Mutational analysis of a minibinder against a DUF3990 domain-containing protein

The target was the DUF3990 domain-containing protein from Victivallis vadensis.

Target sequence: MEVYHATNSKFEKFDNRFLNSRDEGYFGEGFYFVDELQHAWDIQRQLEARYLLTCEVTDNLYDLDLEDDAAAIENFPAPEEVKAQMREIAEYNGTFFRSGSGEGFGLEKHLKAAGYAGVRVLNRLASVGLTNYVEVVVFDAKDIEITEIEDEESED

Starting binder sequence: RREKRELMLEWYQENLRLIDAVIEEEKRNGERIRFDMHDGSVKTAEELRGYIQRQIDDAEYRLEYGQ

Predicted complex (target, then binder):
């Protein structure tokens, strides 16, 4: 699928060394993308990022639909013991995923164990803007191809 | 580009409608939604609305005055 990544670093290829040198995001170590161009442009503004990368990524992504947080917990590919913890947190915070309680929870480890190369987040309102758009996380650079690099400074 | 500015304006206008709905819902049910921005900051719905409105104002100015 086609996705976008805003950055101040110019590179022609993603490299797993970037995983080891970055803070973990909501889904841990991975490469983070959006699938809507206007959202990518807004991110560019927020970061003051020079480059916008257009990428093709793997289709082997878990669809995490946040429209119904309780259903998202029940459907998540994790052991029942882990889901019980998610439910307990949701009782305290109102939701699990939409409240951001999954940060640092190790969600990416469960997804990898289930055989996914990444995650596609649907109907996300809780952590990045309001538009129902897809956020995509890919766990390995081998699953990413850069198809275009736009340089904001080359036109101004 | 004028086309990029128009697409961004439409996108921000839609987000403004959505954030207004969120603010109204928070008043009714007391829930508090966390908006994690890509710069690492965390915003309330009202703070995010302020950000969106500033983007709209900037886009409208540039479209009218050609910047």
């Amino acid at each position: 699928m086609e996705v976008y990544h805003a950055t101040n670093s110019k590179f022609e290829k993603f490299d797993n060394r970037f995983l080891n040198s970055r803070d973990e995001g909501y889904f841990g170590e991975g490469f983070y993308f959006v699938d809507e161009l206007q959202h990518a442009w807004d991110i560019q503004r927020q970061l003051e990022a020079r480059y916008l990368l257009t990428c093709e990524v793997t289709d082997n992504l878990y669809d995490l639909d946040l429209e119904d947080d309780a259903a998202a917990i029940e459907n998540f590919p994790a052991p029942e013991e882990v889901k019980a913890q998610m439910r307990e947190i949701a009782e305290y915070n109102g939701t699990f995923f939409r409240s951001g309680s999954g940060e640092g929870f190790g969600l990416e480890k469960h997804l990898k164990a289930a055989g996914y190369a990444g995650v596609r987040v649907l109907n996300r309102l809780a952590s990045v803007g309001l538009t129902n758009y897809v956020e995509v996380v890919v766990f390995d650079a081998k699953d990413i191809e850069i198809t275009e690099i736009e340089d904001e400074e080359s036109e101004d | 580009r004028r086309e990029k500015r128009e697409l961004m304006l439409e996108w921000y206008q839609e987000n403004l409608r959505l954030i207004d709905a969120v603010i109204e819902e928070e008043k009714r049910n007391g829930e508090r939604i966390r908006f994690d921005m890509h710069d690492g900051s965390v915003k309330t719905a009202e703070e995010l609305r302020g950000y969106i409105q500033r983007q709209i104002d900037d886009a409208e100015y540039r479209l009218e005055y050609g910047q």

All structures and all changes in binding described here were computational predictions, and none was checked by experiment.

The first design introduced Met8Val, Trp11Leu, Val22Tyr and Phe35Met into the binder, and was expected to hurt binding severely. It could not be placed reliably on the target. In the starting binder's first helix, Met8 had packed on target Gln38, Trp41 and Asp42, while Trp11 had hydrogen-bonded to target Glu36 and covered Gln38, His39, Asp42 and Thr131. Smaller side chains probably left this surface underfilled. The starting sequence remained the incumbent, the best design so far.

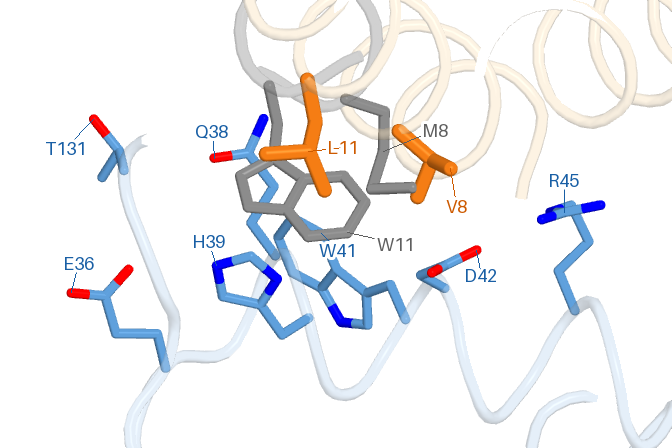
Trp11Leu and Met8Val near target Gln38, Trp41 and Asp42, with old side chains in gray, new ones in orange and target residues in blue. Here and below, any dashes link polar atoms that lie close in one sampled model; the text counts only contacts that most of the models share.

Leu18Met, Ile19Leu, Met37His and His38Leu together were expected to hurt. Binder Met18 still packed on target Leu130, and His37, in the first strand, gained a hydrogen bond to target Gln46. In the adjoining loop, however, Leu38 lost the packing on target Leu47 and the backbone hydrogen bond to Gln46 that His38 had provided. Those losses may have outweighed the gains, which included a salt bridge from binder Asp36 to target Arg124.

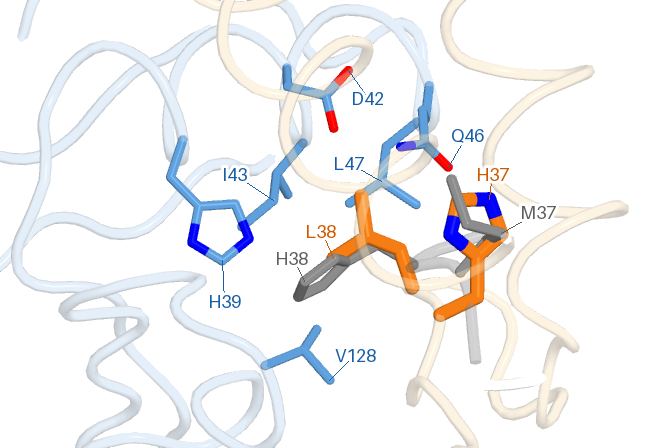
His38Leu and Met37His beside target Ile43, Gln46 and Leu47.

The next design carried Tyr12Arg, Asn15Gly, Met37Phe and Leu48Pro, which were expected to hurt greatly. No dependable binding arrangement emerged. Binder Tyr12, in the first helix, had packed on target Asp42 and hydrogen-bonded to it, and Leu48, in the second, had rested on target Leu130. Glycine and proline both tend to destabilize helices, so the fold may have suffered along with these contacts.

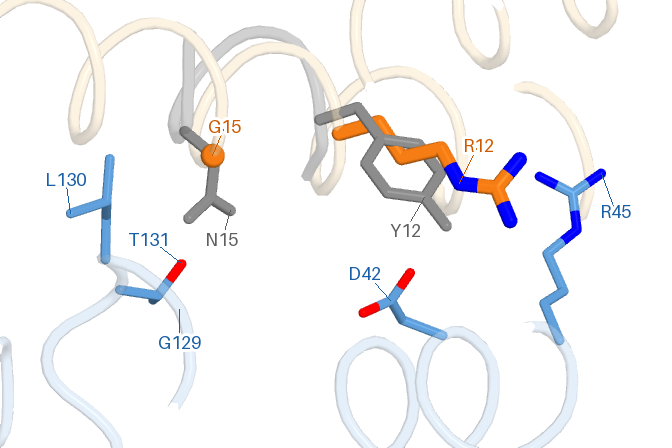
Tyr12Arg and Asn15Gly, overlaid on the incumbent's pose, near target Asp42 and Leu130.

With Asp39Asn and Thr44Asn, binding was expected to stay about the same. Both lay in binder loops. Asn39 packed on target Gln46, which the aspartate had only grazed, and position 44 remained clear of the target. These peripheral sites appeared to tolerate small polar substitutions, and the incumbent was retained.

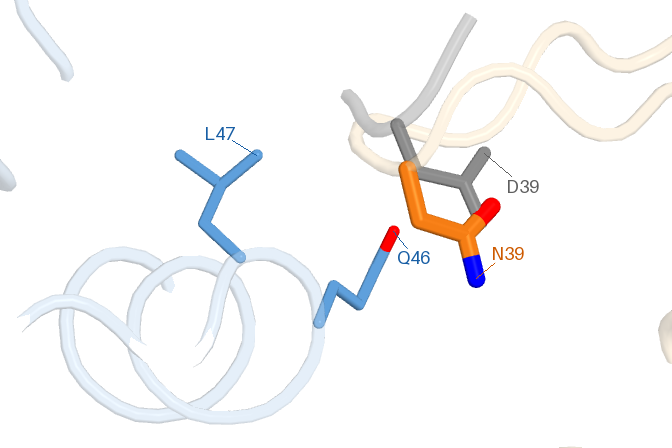
Asp39Asn beside target Gln46 and Leu47.

Pairing Met37Ile with Asp39Glu was expected to hurt. Binder Ile37 gave up the methionine's slight contact with target Gln46, and Glu39 only brushed target Leu47. Binder Tyr51 gained packing on Gln46, but His38, between the mutated sites, lost its backbone hydrogen bond to that residue, suggesting that the loop was sensitive to its neighbors.

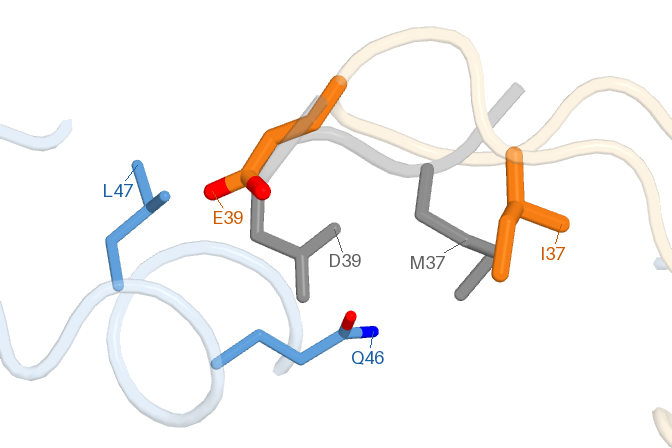
Asp39Glu and Met37Ile near target Gln46 and Leu47.

Ile19Phe and Ile33Ala were expected to hurt by a wide margin. Neither isoleucine, one in the first helix and one in a loop, had contacted the target consistently, and Phe19 merely grazed target Leu130. Binder His38 again lost its backbone hydrogen bond to target Gln46. The contacts did not explain so large an effect; disturbed packing within the binder was one possibility.

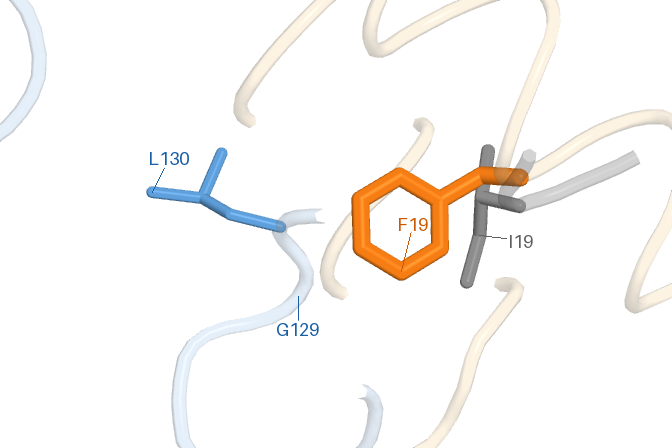
Ile19Phe near target Gly129 and Leu130.

A design with Ile33Leu and His38Leu was expected to hurt binding. Binder Leu33 stayed off the target, and this time Leu38 preserved both the packing on target Ile43, Gln46 and Leu47 and the backbone hydrogen bond. Elsewhere, binder Trp11 lost its hydrogen bond to target Glu36 and gained packing on Gly129. The contacts at the mutated sites offered no clear explanation.

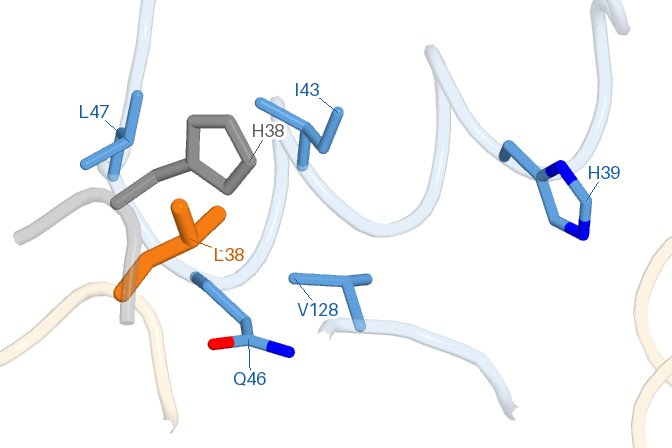
His38Leu against target Ile43, Gln46 and Leu47.

Lys4Glu, Tyr12Pro, Asp39Tyr and Ile52Leu were combined next and were expected to hurt severely. The binder's placement became uncertain. Its Lys4 had packed on target Trp41 and formed a salt bridge with Glu152, so glutamate would have set like charges side by side. Pro12 removed the group that bonded to target Asp42 and probably distorted the first helix.

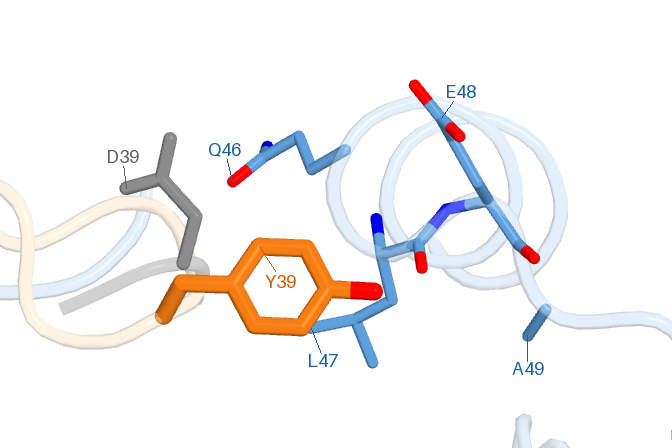
Asp39Tyr, overlaid on the incumbent's pose, near target Gln46 and Leu47.

Two mutations in the first helix, Trp11Gln and Asn15Gln, were expected to hurt heavily. No convincing complex was obtained. Binder Asn15 had only skimmed target Leu130 and Thr131, making Trp11 the likelier source of the loss. Glutamine can donate a hydrogen bond, but lacks the broad ring that had lain across target Gln38, His39 and Asp42.

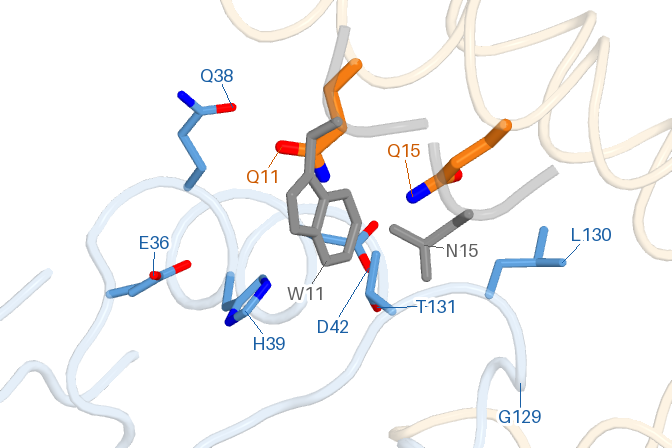
Trp11Gln and Asn15Gln near target Gln38, His39, Asp42 and Leu130.

In the first strand, Phe35Leu and Asp36Glu were expected to hurt. Binder Leu35 touched target Leu125 and Leu130 only lightly, much as the phenylalanine had. The longer Glu36 reached target Arg124 to form a salt bridge, and binder Ile33 packed on target Val128, but His38 lost its backbone hydrogen bond to target Gln46. An exposed salt bridge, competing with water, may have been poor compensation.

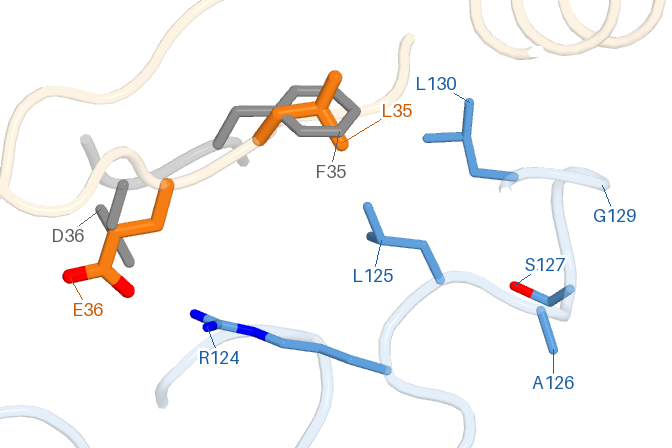
Asp36Glu and Phe35Leu beside target Arg124, Leu125 and Leu130.

The combination of Tyr12Leu, Leu18Asp, Asp36Asn and His38Val was expected to hurt greatly. It yielded no trustworthy pose. Binder Leu12 had no hydroxyl for target Asp42, Asp18 put a charge where leucine had packed on target Leu130, and Val38 offered less reach toward target Ile43 and Leu47. Any of these could have contributed.

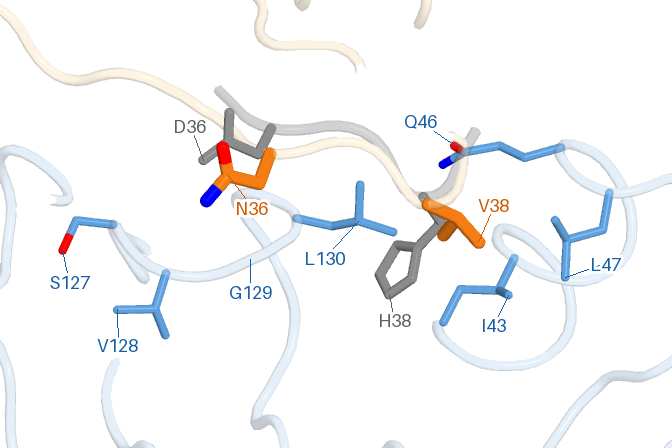
His38Val and Asp36Asn near target Ile43, Gln46, Leu47 and Val128.

Tyr12Met with Asn15Ser was expected to hurt severely. The binder again lacked a well-defined position. Its Asn15 had made little contact, whereas methionine at position 12 supplied neither the ring nor the hydroxyl that had engaged target Asp42. Hydrophobic bulk alone seemed insufficient there, although serine might also have weakened the helix.

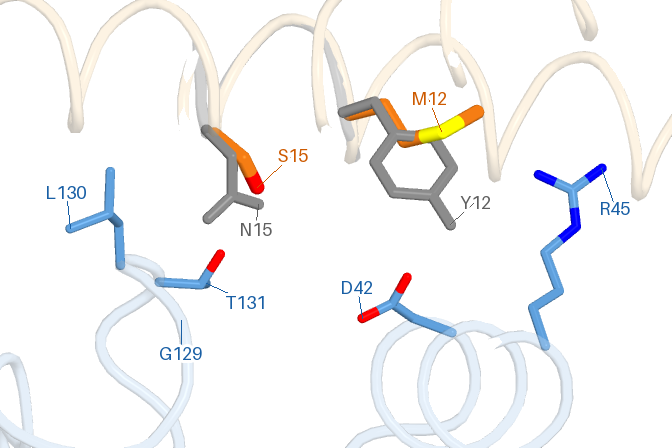
Asn15Ser and Tyr12Met, overlaid on the incumbent's pose, near target Asp42 and Leu130.

Met8Leu and Ala59Leu, one in each helix, were expected to help. Binder Leu8 kept the packing on target Gln38 and Trp41, though not on Asp42. Leu59 reached target Arg45, which the alanine had not, plausibly covering the nonpolar part of its side chain. Binder Tyr12 also packed on Arg45, Tyr51 packed on target Gln46, and Lys4 added a salt bridge to target Glu150. This design became the incumbent.

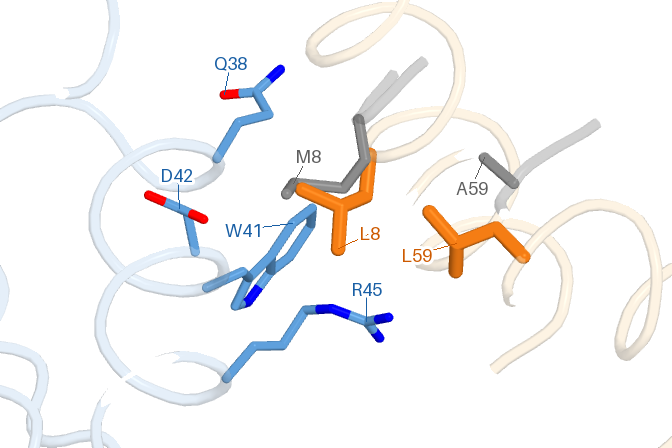
Met8Leu and Ala59Leu beside target Gln38, Trp41, Asp42 and Arg45.

Adding Asn15Trp, Phe35Tyr, Asp39Asn and Lys43Leu was expected to help greatly. In the incumbent, binder Asn15 had hydrogen-bonded to the backbone of target Leu130; Trp15 instead bonded to the backbone of Val128 and packed on Leu130. Binder Tyr35 packed on target Leu125 and Val128, where phenylalanine had met Ser127 and Leu130. Binder Leu18 and Ile19 moved from Leu130 to target Gly129 and Val128, respectively, and Ile33 reached target Ser127. Asn39 remained marginal, and Leu43, in the second strand, made no lasting contact. A closer fit around this largely hydrophobic target loop was a plausible cause, though no mutation could be credited alone. All four were carried forward in the new incumbent.

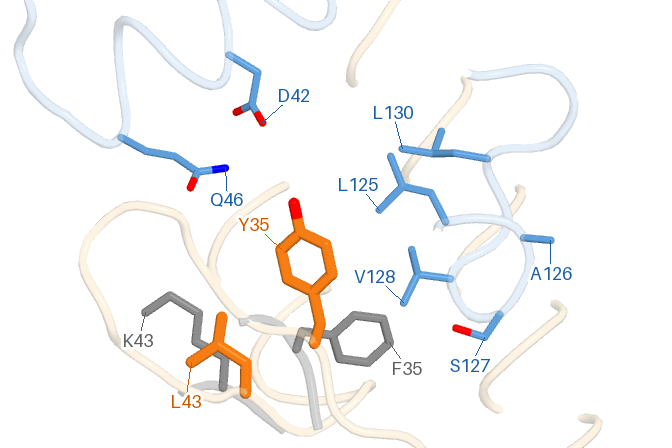
Phe35Tyr and Lys43Leu, shown with target Gln46, Leu125, Val128 and Leu130.

Lys4Pro, Leu48Gly, Gln55Glu and Leu59Phe were expected to hurt badly. No reliable complex was modelled. Binder Pro4 could not replace the lysine's salt bridges to target Glu150 and Glu152, and Gly48 had no side chain to pack on target Val128. Both could also have weakened their helices, obscuring any effect of Glu55 and Phe59 at sites that had contacted target Arg45.

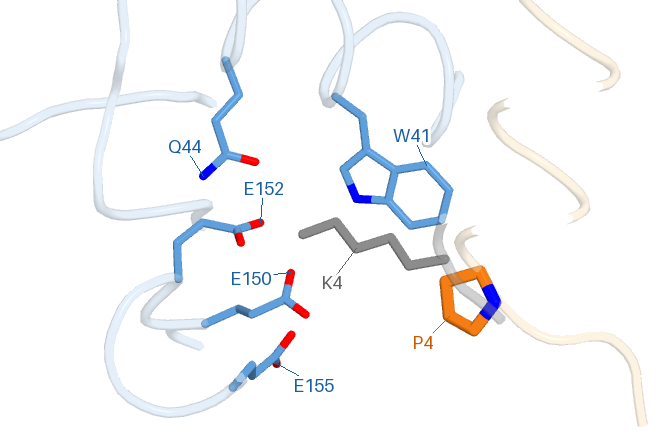
Lys4Pro, overlaid on the incumbent's pose, near target Trp41, Glu150 and Glu152.

A design bearing Arg1Phe, Tyr12His, Ile19Trp and Asn39Gln was expected to hurt severely. Its position on the target was unresolved. Binder positions 1 and 39 had been peripheral, but the shorter His12 may have failed to reproduce the tyrosine's hydrogen bond to target Asp42, and Trp19 may have crowded target Val128, where isoleucine had fitted.

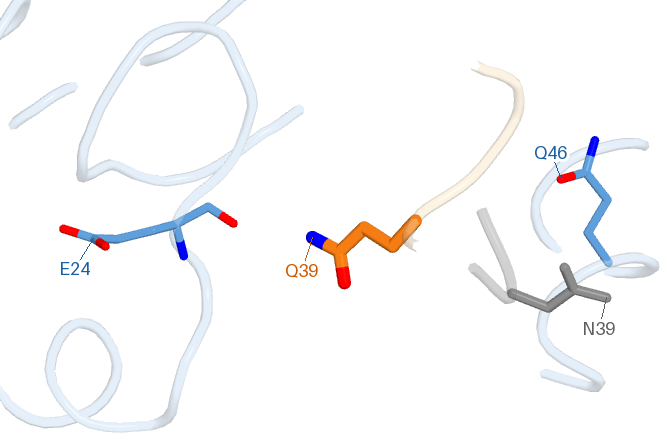
Asn39Gln, overlaid on the incumbent's pose, with target Glu24 and Gln46.

Arg1Gln and Tyr12Phe were expected to hurt greatly. The binder's first residue remained marginal. Phe12 packed on target Asp42 and Arg45 but lacked the hydrogen bond to Asp42, and the whole binder shifted. Its Trp15 lost the bond to the target Val128 backbone and the packing on Leu130, while Leu18 left target Gly129. New contacts, including binder Val22 on Leu130, apparently did not compensate. The tyrosine hydroxyl therefore seemed to help position the binder, although it was not tested alone.

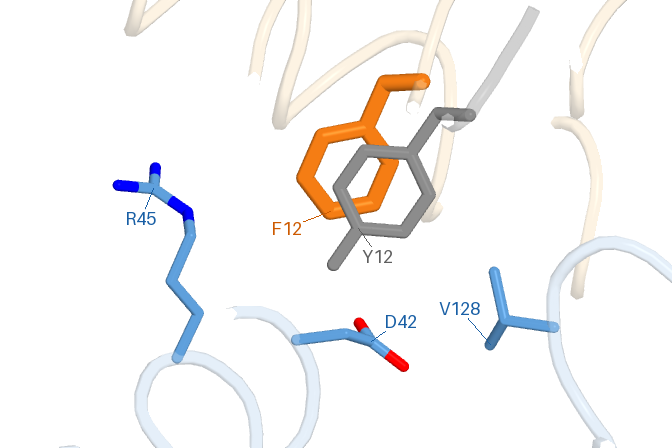
Tyr12Phe beside target Asp42, Arg45 and Val128.

Arg1Ser, Glu6Lys, Trp15Arg and Ala45Ser together were expected to hurt. Binder Ser1, Lys6 and Ser45 made no persistent target contact. Arg15 only brushed target Leu130 and lost the tryptophan's backbone hydrogen bond to Val128, while binder Ile19 and Tyr35 left Val128 and Ile33 left target Ser127. Binder Trp11 regained its bond to target Glu36 and Leu18 returned to Leu130, but a flexible, charged side chain probably supported this loop less well than the indole had.

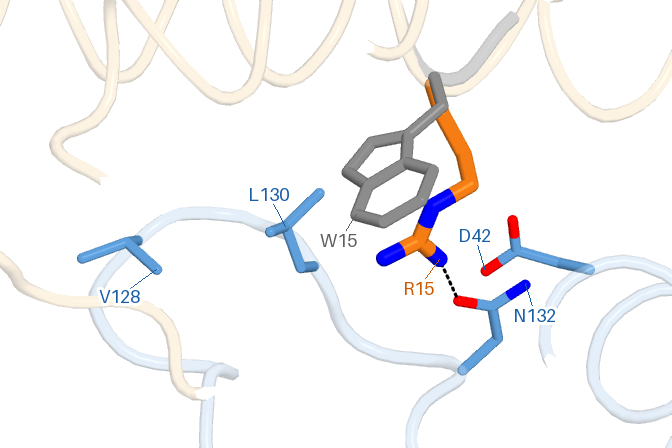
Trp15Arg near target Val128 and Leu130.

The best design overall carried Met8Leu, Asn15Trp, Phe35Tyr, Asp39Asn, Lys43Leu and Ala59Leu. It had a confidently modelled interface and was expected to bind far better than the starting sequence.

Final binder sequence: RREKRELLLEWYQEWLRLIDAVIEEEKRNGERIRYDMHNGSVLTAEELRGYIQRQIDDLEYRLEYGQ

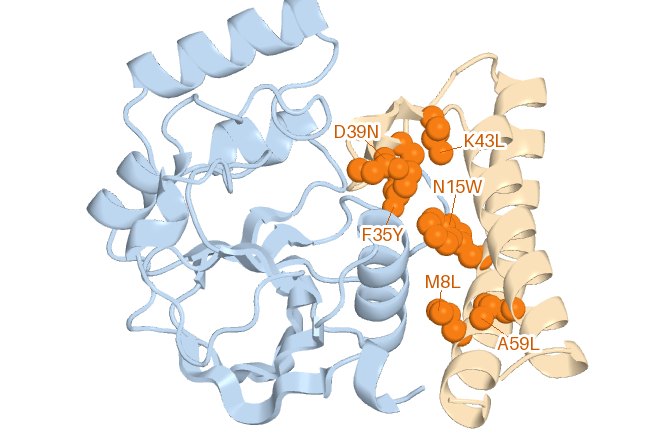
The final complex, with the target in pale blue, the binder in pale orange and side chains differing from the start as orange spheres.

Along the target's helical surface, the predictions favored a positive binder Lys4 near target Glu150 and Glu152, leucines at 7 and 8 against target Trp41, and the broad Trp11 ring over target Gln38, His39 and Asp42. At position 12 they favored tyrosine, whose hydroxyl, like that of binder Tyr51, could bond to Asp42; every design replacing it was expected to hurt greatly. Binder His38 covered target Ile43, Gln46 and Leu47, while target Arg45 took a hydrogen bond from binder Gln55, a salt bridge from Asp58 and packing from Leu59.

Around the target loop from Leu125 to Leu130, the predictions favored binder aromatics able to donate hydrogen bonds, Trp15 and Tyr35, supported by aliphatic side chains at 18, 19, 22, 33 and 48. They disfavored designs that shrank Trp11, reversed the charge at 4, placed charges at 15 or 18, enlarged Ile19, disturbed the loop around His38, or put proline or glycine in a helix. Because mutations were always made in groups, these preferences for individual positions remained inferences.